The target is an HNH nuclease domain-containing protein from Roseobacteraceae, possibly a single domain of it.

Target sequence: MAQSNEYTTPRWARFKAAIIRRDMGVCQMCGAALVVGRKHHRSAVVDHIRPAVLRPDLFYDPENTRAICKRCHDTDCQRIERRHAGDAEAIARAKSRQHDIGVDGWPL

Starting minibinder sequence: MEEKEEKEERFFERLREEFPDEDWEFVMDVFIDIMMESEDPEEFIGLNFDFEEFAEIVREKKKELEE

Folding the sequences together gives this model.
């Protein structure tokens, strides 16, 4: 509730833009080109690898983030976070394994 | 002096007053899209952008989604 105001700050806007640029505008889970400024299943989301509710100290840590599409965030990431609720390190390990699966099937 | 940060904060306070909380993810995404097309994102925020023009852009993009 109270942390929702941080997402409405210029600091967050600059941070999100930097992460999208760092990740080349490509979803780090599925490889799809990211969309910005529209509601779309490929819209860019900054994923906190360790969720912010568990590790608020890492909210602005670029090593704790990835740019992913909304579909990957709402499906795979939320499932991982539910499965390991309350365990930030288990969540981070599970998210790392998801990335490994997409190497051979990378679209052009 | 860090007067640029105060202008940014006032711009974003104005945005929070103009749009309801439920629209804020979308409002920020529109802002970020425009900022990423800028040659200097740090110079962009609050200095070179008219608030009323931005708010109109957000309203138009929201209208397009609903149709």
């Amino acid at each position: 509730m109270a942390q929702s105001n941080e997402y409405t700050t210029p600091r967050w806007a600059r941070f999100k833009a930097a992460i999208i640029r760092r990740d080349m505008g490509v979803c780090q889970m599925c490889g799809a080109a990211l969309v910005v400024g529209r509601k779309h299943h490929r819209s860019a989301v900054v994923d906190h690898i360790r969720p912010a509710v568990l590790r608020p100290d890492l909210f602005y840590d670029p090593e704790n983030t990835r740019a992913i599409c909304k579909r990957c965030h709402d499906t795979d990431c939320q499932r991982i976070e539910r499965r390991h609720a309350g365990d930030a390190e288990a969540i981070a390990r599970a998210k790392s394994r998801q990335h490994d699966i997409g190497v051979d099937g990378w679209p052009l | 002096m860090e007067e640029k940060e105060e202008k940014e904060e006032r711009f974003f306070e104005r945005l929070r007053e103009e749009f309801p909380d439920e629209d804020w993810e979308f409002v920020m995404d529109v802002f970020i899209d425009i900022m990423m097309e800028s040659e200097d994102p740090e110079e962009f925020i609050g200095l070179n952008f008219d608030f009323e023009e931005f708010a109109e852009i957000v309203r138009e993009k929201k209208k397009e989604l609903e149709e």

All structures and binding outcomes below were predicted by computation, and none was measured.

## Mutant 1: M28T

M28T was expected to enhance affinity over the starting design. The methionine, in binder helix 2, had rested against target T8 and A13. The shorter threonine only grazed these two and the target's Y7 and W12, and binder R16 lost one of its hydrogen bonds to T8. The contacts did not explain the gain, though a compact side chain may have let the helix settle more comfortably. This mutant became the template, the best design so far and the base for further swaps.

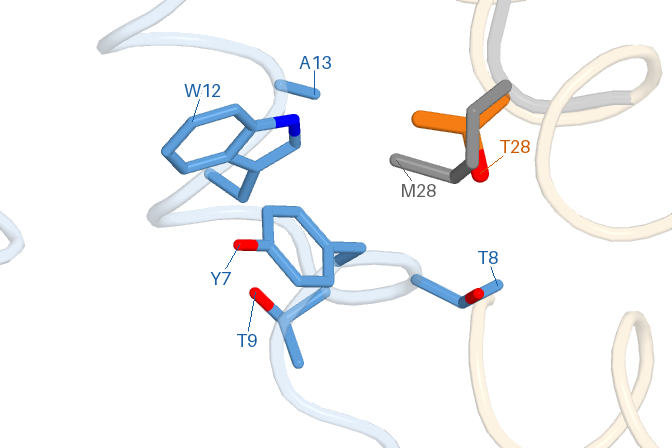
M28T near target Y7, T8, W12 and A13, with the old side chain in gray, the new one in orange and target residues in blue. The close-ups each come from a single predicted structure, whose polar contacts are dashed; a bond that most other predictions lack is treated as absent in the text.

## Mutant 2: I32L

Predicted affinity was much lower with I32L. In helix 2, the isoleucine had nestled among target A13, K16, A17 and V36, whereas the leucine mutant could not be placed reliably on the target. The two side chains are equal in size but branch at different carbons, which suggested that this hydrophobic patch was sensitive to shape. The template kept I32.

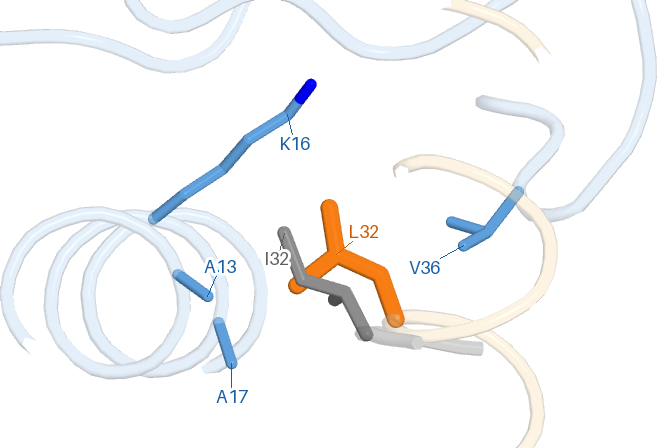
I32L beside target A13, K16, A17 and V36.

## Mutant 3: F12I + W24Q

F12I + W24Q was predicted to be strongly deleterious. F12, in binder helix 1, had covered target T8, T9 and P10, while W24, in helix 2, had lain against target N5 and T8. Removing both rings left no trustworthy model of the complex. Lost packing around T8 was a plausible cause, but the blame could not be divided, and both swaps were dropped.

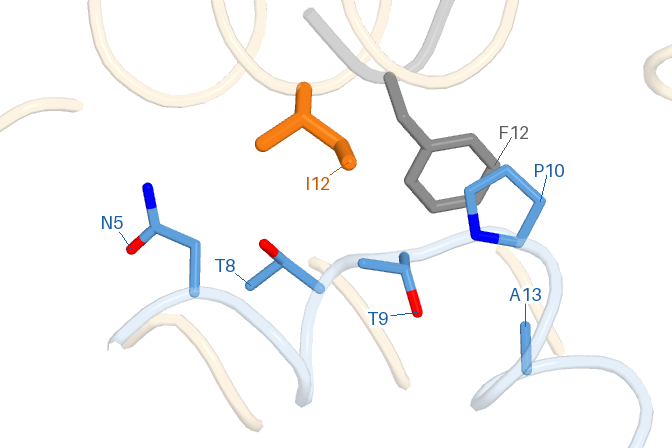
F12I with target T8, T9, P10 and their neighbors.

## Mutant 4: F12M + F31L

F12M + F31L was expected to reduce affinity sharply. Again the binder gave up the ring over target T8, T9 and P10, this time along with F31, which had only brushed target A13 from helix 2. No dependable bound arrangement emerged. Both replacements were hydrophobic, so ring shape may have mattered, either at the interface or within the binder's own fold. The template was unchanged.

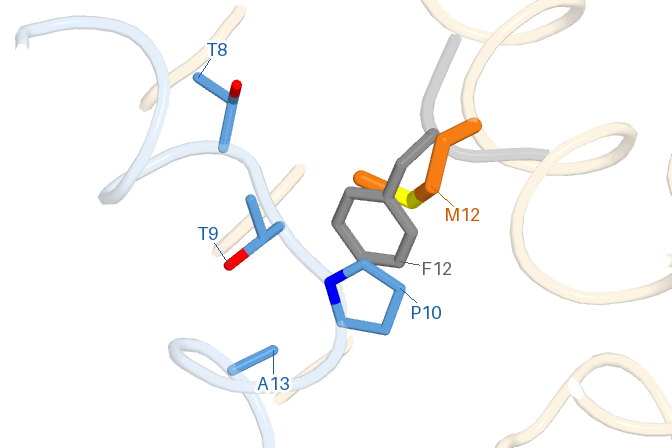
F12M next to target T8, T9, P10 and A13.

## Mutant 5: T28K + M36L

With T28K + M36L, predicted affinity fell steeply. Both positions lay in helix 2, where T28 had sat lightly against target Y7, T8, W12 and A13, and M36 had leaned on target A17, I20 and R21. The mutant's placement was too uncertain to read new contacts. A long, charged lysine could have crowded the threonine's spot, but this pair alone could not show which swap was responsible. Neither was kept.

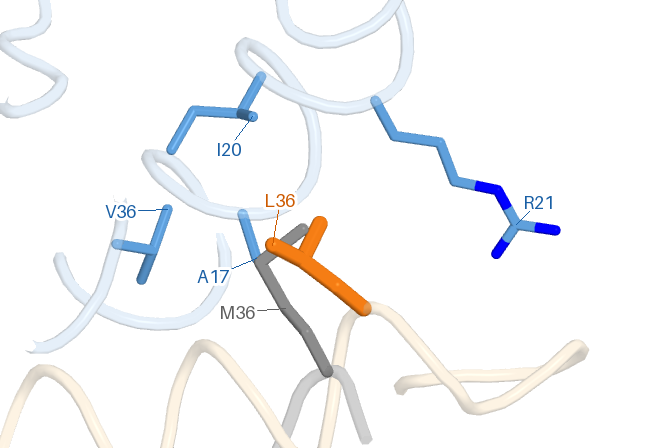
M36L facing target A17, I20, R21 and V36.

## Mutant 6: W24M + K61R

W24M + K61R was predicted to be beneficial. The methionine held on to target T8 but gave up the tryptophan's contact with N5. In helix 4, K61 had scarcely reached target G37, whereas arginine hydrogen-bonded to the G37 backbone and lay against target R38. Arginines can stack despite their like charges, and the guanidinium group is a good donor to exposed backbone.

Binder F26, T28 and V30 also gained packing on target R38, A13 and G37, respectively, while binder R16 stopped packing against T8. A better grip on the G37 loop was a reasonable explanation, although neither swap was tested alone. Both entered the template.

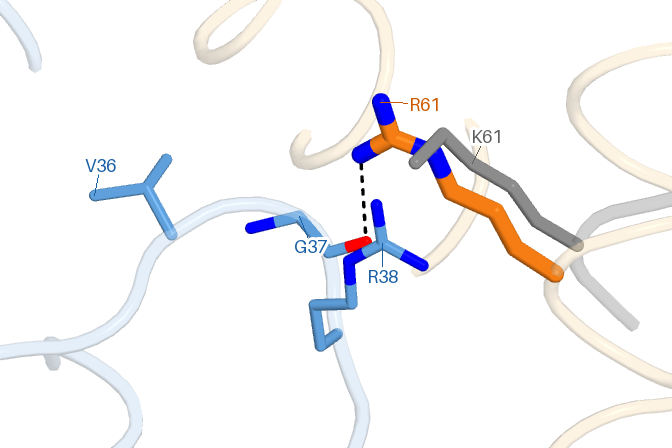
K61R alongside target V36, G37 and R38.

## Mutant 7: I32V + R61Y

Predicted affinity was lower for I32V + R61Y. Valine touched the same four target residues as isoleucine, with one carbon fewer to fill the space. Tyrosine rested on target G37 but made neither the backbone hydrogen bond nor the R38 contact. Binder F26 and V30 also came away from that loop, though M35 gained target A13. Either swap could have loosened the fit, and the template stayed as it was.

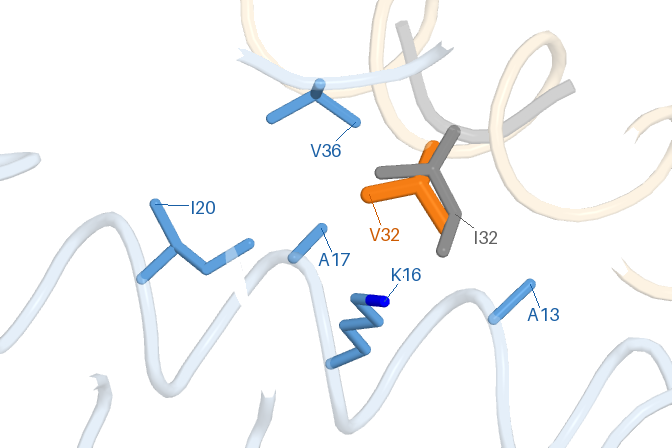
I32V among target A13, K16, A17, I20 and V36.

## Mutant 8: F12E

On its own, F12E was predicted to be highly deleterious. Glutamate touched and hydrogen-bonded to target T8 but left T9 and P10 uncovered. Binder R16 traded its bond to the T8 backbone for one to target N5, and new packing by binder F11 and M35 did not compensate. Aromatic rings sit well on proline, and a carboxylate was probably a poor substitute for that broad nonpolar face. F12 was retained.

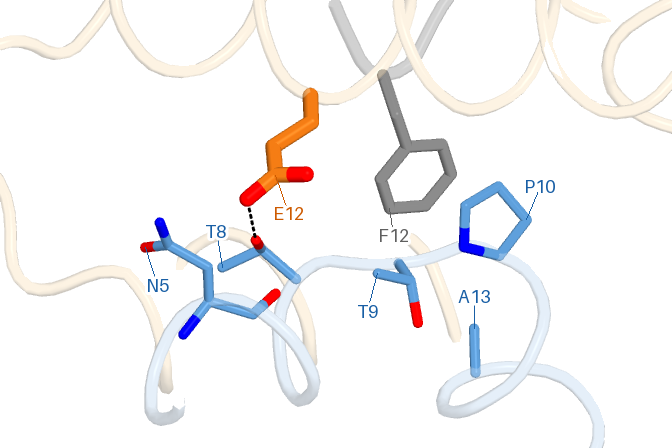
F12E near target N5, T8, T9 and P10.

## Mutant 9: D33N

D33N was predicted to be neutral. At this helix 2 position, aspartate and asparagine both lay against target V36, and no other contact changed. The two have nearly the same shape, so the negative charge apparently contributed little. With nothing gained, the template kept D33.

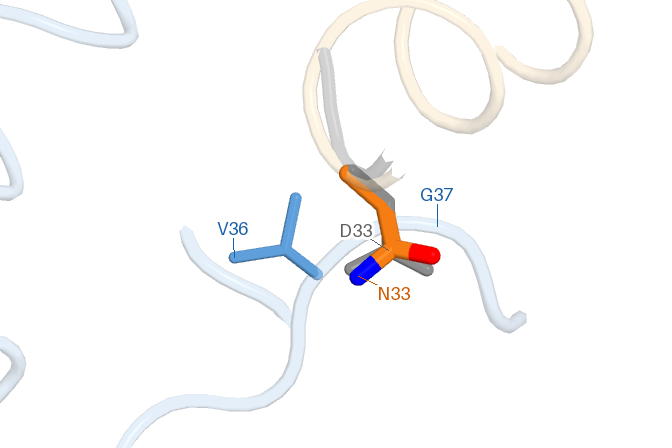
D33N beside target V36 and G37.

## Mutant 10: F11I + L65S

Predicted affinity was higher with F11I + L65S. Neither phenylalanine nor isoleucine at position 11, in helix 1, made a lasting contact with the target. Near the end of helix 4, serine preserved the leucine's contact with target K39. The new packing appeared elsewhere, between binder E8 and target R14 and between binder E25 and target T8. The effect may therefore have been indirect, through a small adjustment of the helices. Both swaps were carried into the template.

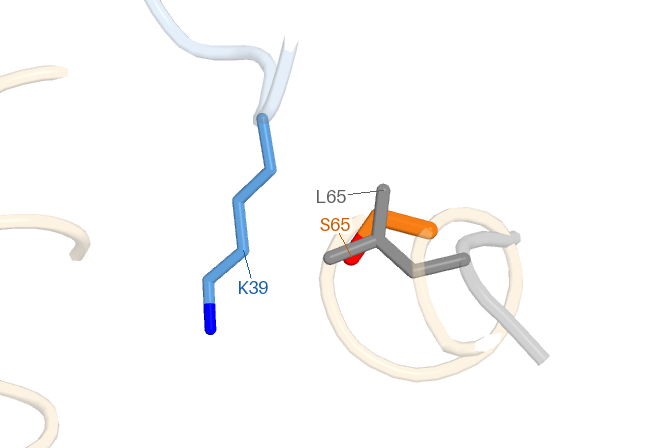
L65S next to target K39.

## Mutant 11: E25N + M36W

E25N + M36W was expected to reduce affinity. In helix 2, the shorter asparagine lost the glutamate's contact with target T8 and only skimmed Y7. Tryptophan extended the methionine's footprint on target A17 and I20 to include R21 and V36, and binder F12 and R16 gained packing too. A wider footprint did not mean a better fit, perhaps because the indole was too bulky or because E25 was missed. The pair was discarded.

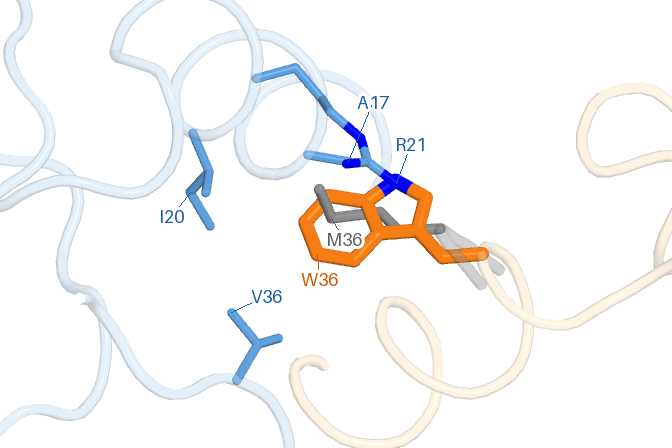
M36W against target A17, I20, R21 and V36.

## Mutant 12: M35D + R61T

M35D + R61T was predicted to be severely deleterious. M35, in helix 2, had lain along target R14, but aspartate made only glancing contact with target A17 and R21 and formed no salt bridge. The backbone of binder P41, in a loop, also lost its hydrogen bond to R14. Threonine at 61 hardly reached target G37, losing both the hydrogen bond and the R38 contact. The shorter side chains seemed to weaken two separate parts of the interface, and neither was adopted.

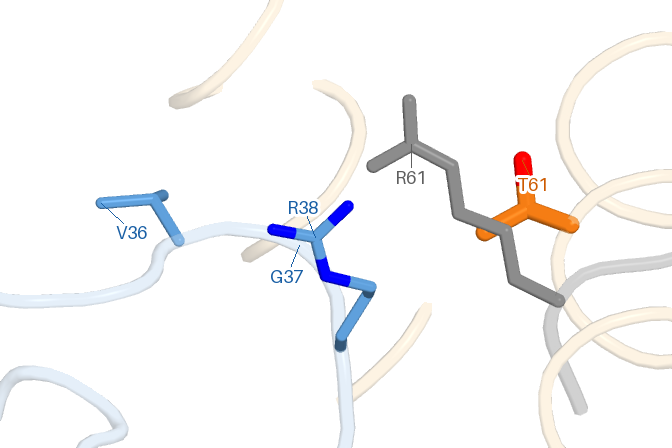
R61T near target V36, G37 and R38.

## Mutant 13: R61Q + E64D

Predicted affinity was far lower for R61Q + E64D. Glutamine kept the hydrogen bond to the target G37 backbone but no longer lay against R38. Aspartate, one carbon shorter than glutamate, lost the salt bridge that binder E64 had made to the same arginine. The G37 bond was thus not enough, and helix 4 probably needed long side chains to hold R38. The template retained R61 and E64.

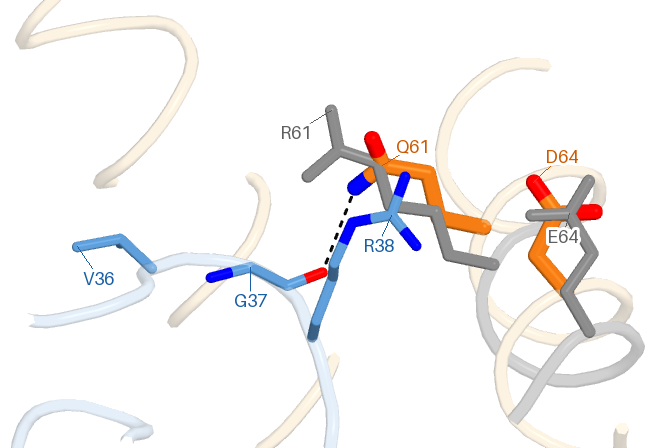
R61Q + E64D with target V36, G37 and R38.

## Mutant 14: M36L + E42D

M36L + E42D was expected to leave affinity about the same. Leucine kept target A17 and I20 and added R21 and V36. In the binder's loop, aspartate gave up the faint contact of E42 with target R14, and the P41 hydrogen bond disappeared. Gains and losses may have canceled, but leucine looked tolerable at 36, pointing to T28K as the likelier problem in mutant 5. The template did not change.

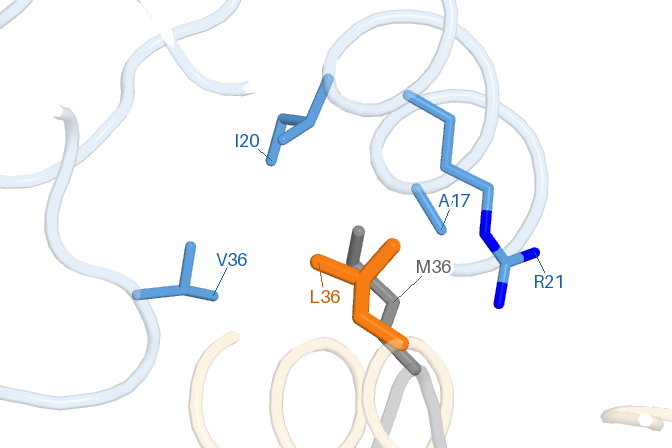
M36L beside target A17, I20, R21 and V36.

## Mutant 15: F12D + P41Q

F12D + P41Q was expected to reduce affinity greatly. Aspartate retained only a trace of contact with target T8, leaving T9 and P10 bare. Glutamine at 41 lost the backbone bond to target R14 and merely grazed R21. Binder E8 and E9 lost packing on R14 and P10, and new hydrogen bonds from binder R16 and M36 did not make up the difference. The result echoed F12E, although removing the loop's rigid proline may have added to the cost. Both swaps were set aside.

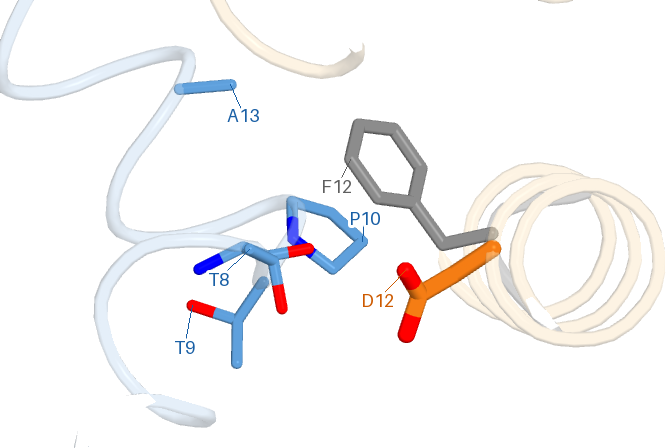
F12D facing target T8, T9, P10 and A13.

## Mutant 16: I32A

I32A was predicted to be deleterious. Alanine reached only target A13, giving up K16, A17 and V36. Binder M36 picked up V36, but binder E8 and P41 lost contacts with target R14. The small side chain probably left the patch underfilled. Still, it cost less than leucine had on an earlier template, suggesting that a wrong shape was harder to accommodate than a gap. I32 stayed.

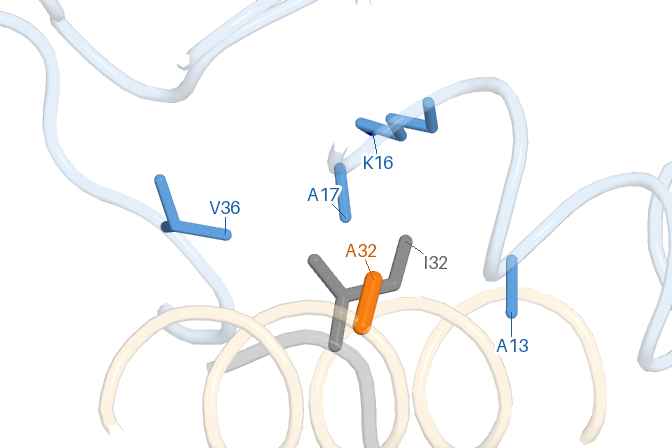
I32A with target A13, K16, A17 and V36.

## Mutant 17: E9L + I45V

For E9L + I45V, predicted affinity was lower. Leucine in helix 1 rested on target P10 just as glutamate had, while valine in helix 3 lost the isoleucine's slight touch on target R14. Binder E8 and E25 lost their packing on target R14 and T8, although binder E22 gained a salt bridge to target K39. These modest shifts offered no clear cause, and the template was kept.

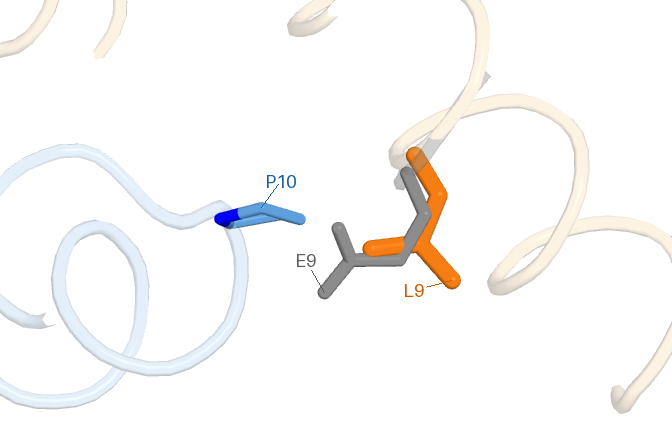
E9L next to target P10.

## Mutant 18: M24H + F26D

Predicted affinity dropped markedly with M24H + F26D. Histidine maintained the methionine's contact with target T8. F26, in helix 2, had lain against target R38 and K39, and aspartate kept only K39, with which it formed a salt bridge. The long aliphatic stems of these basic residues may have suited a ring better than an opposite charge, though a cost from the histidine could not be excluded. Neither swap was carried forward.

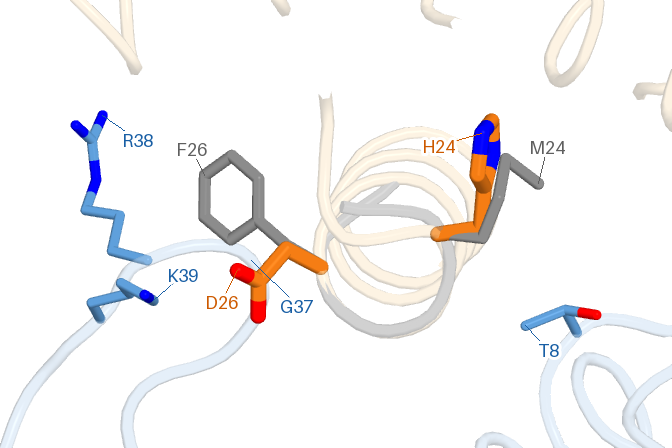
M24H + F26D near target T8, G37, R38 and K39.

## Mutant 19: F26V

F26V alone was expected to reduce affinity. Valine made no persistent contact with the target, leaving R38 and K39 without the ring. Binder E25 also slipped off target T8, while D33 gained target G37. A small hydrophobic side chain apparently lacked the reach, and it could not offer cation–π interactions. F26 remained in the template.

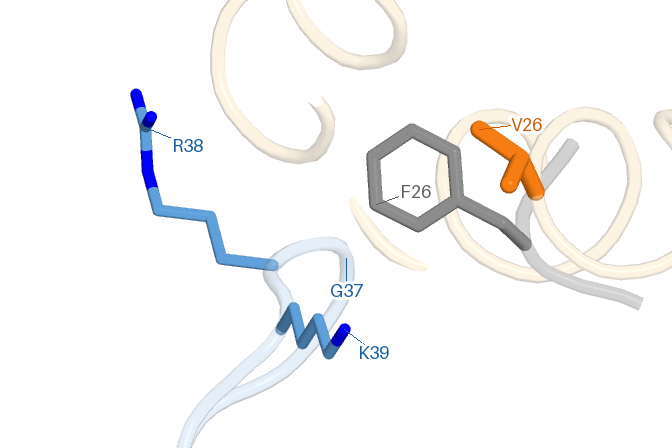
F26V beside target G37, R38 and K39.

## The final design and the target's preferences

The best design overall was mutant 10, carrying F11I + W24M + M28T + K61R + L65S. Its predicted affinity was much higher than that of the starting design, and its interface was modelled with confidence.

Final sequence: MEEKEEKEERIFERLREEFPDEDMEFVTDVFIDIMMESEDPEEFIGLNFDFEEFAEIVRERKKESEE

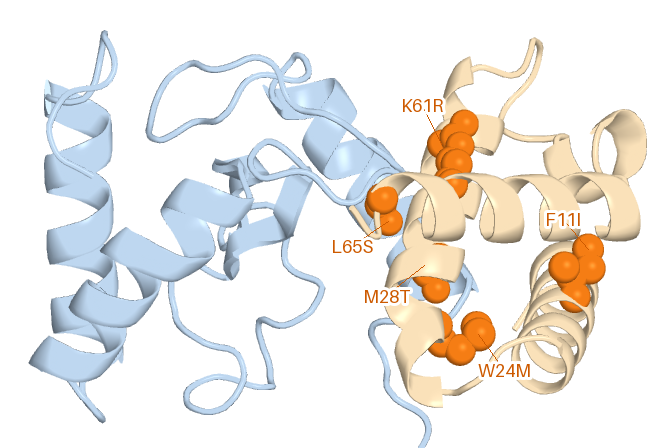
The whole final complex, with the target in pale blue, the binder in pale orange and the side chains that differ from the start as orange spheres.

The predictions favored three anchors on the binder, each supported by single swaps: phenylalanine at 12 over target T8, T9 and P10, isoleucine at 32 among target A13, K16, A17 and V36, and phenylalanine at 26 against target R38 and K39. Compact threonine was preferred to methionine at 28. Evidence from paired swaps also favored the long R61 and E64 for holding the target's G37 and R38.

Around these, the final model kept salt bridges from binder E8 and D29 to target R14 and K16, a hydrogen bond from binder R16 to the T8 backbone, and the binder's M35 and M36 against the target helix. Position 33 accepted asparagine, and 36 appeared to accept leucine. The predictions argued against putting acidic residues in place of the two anchoring rings, shrinking or rebranching I32, and shortening the side chains that reached target R38.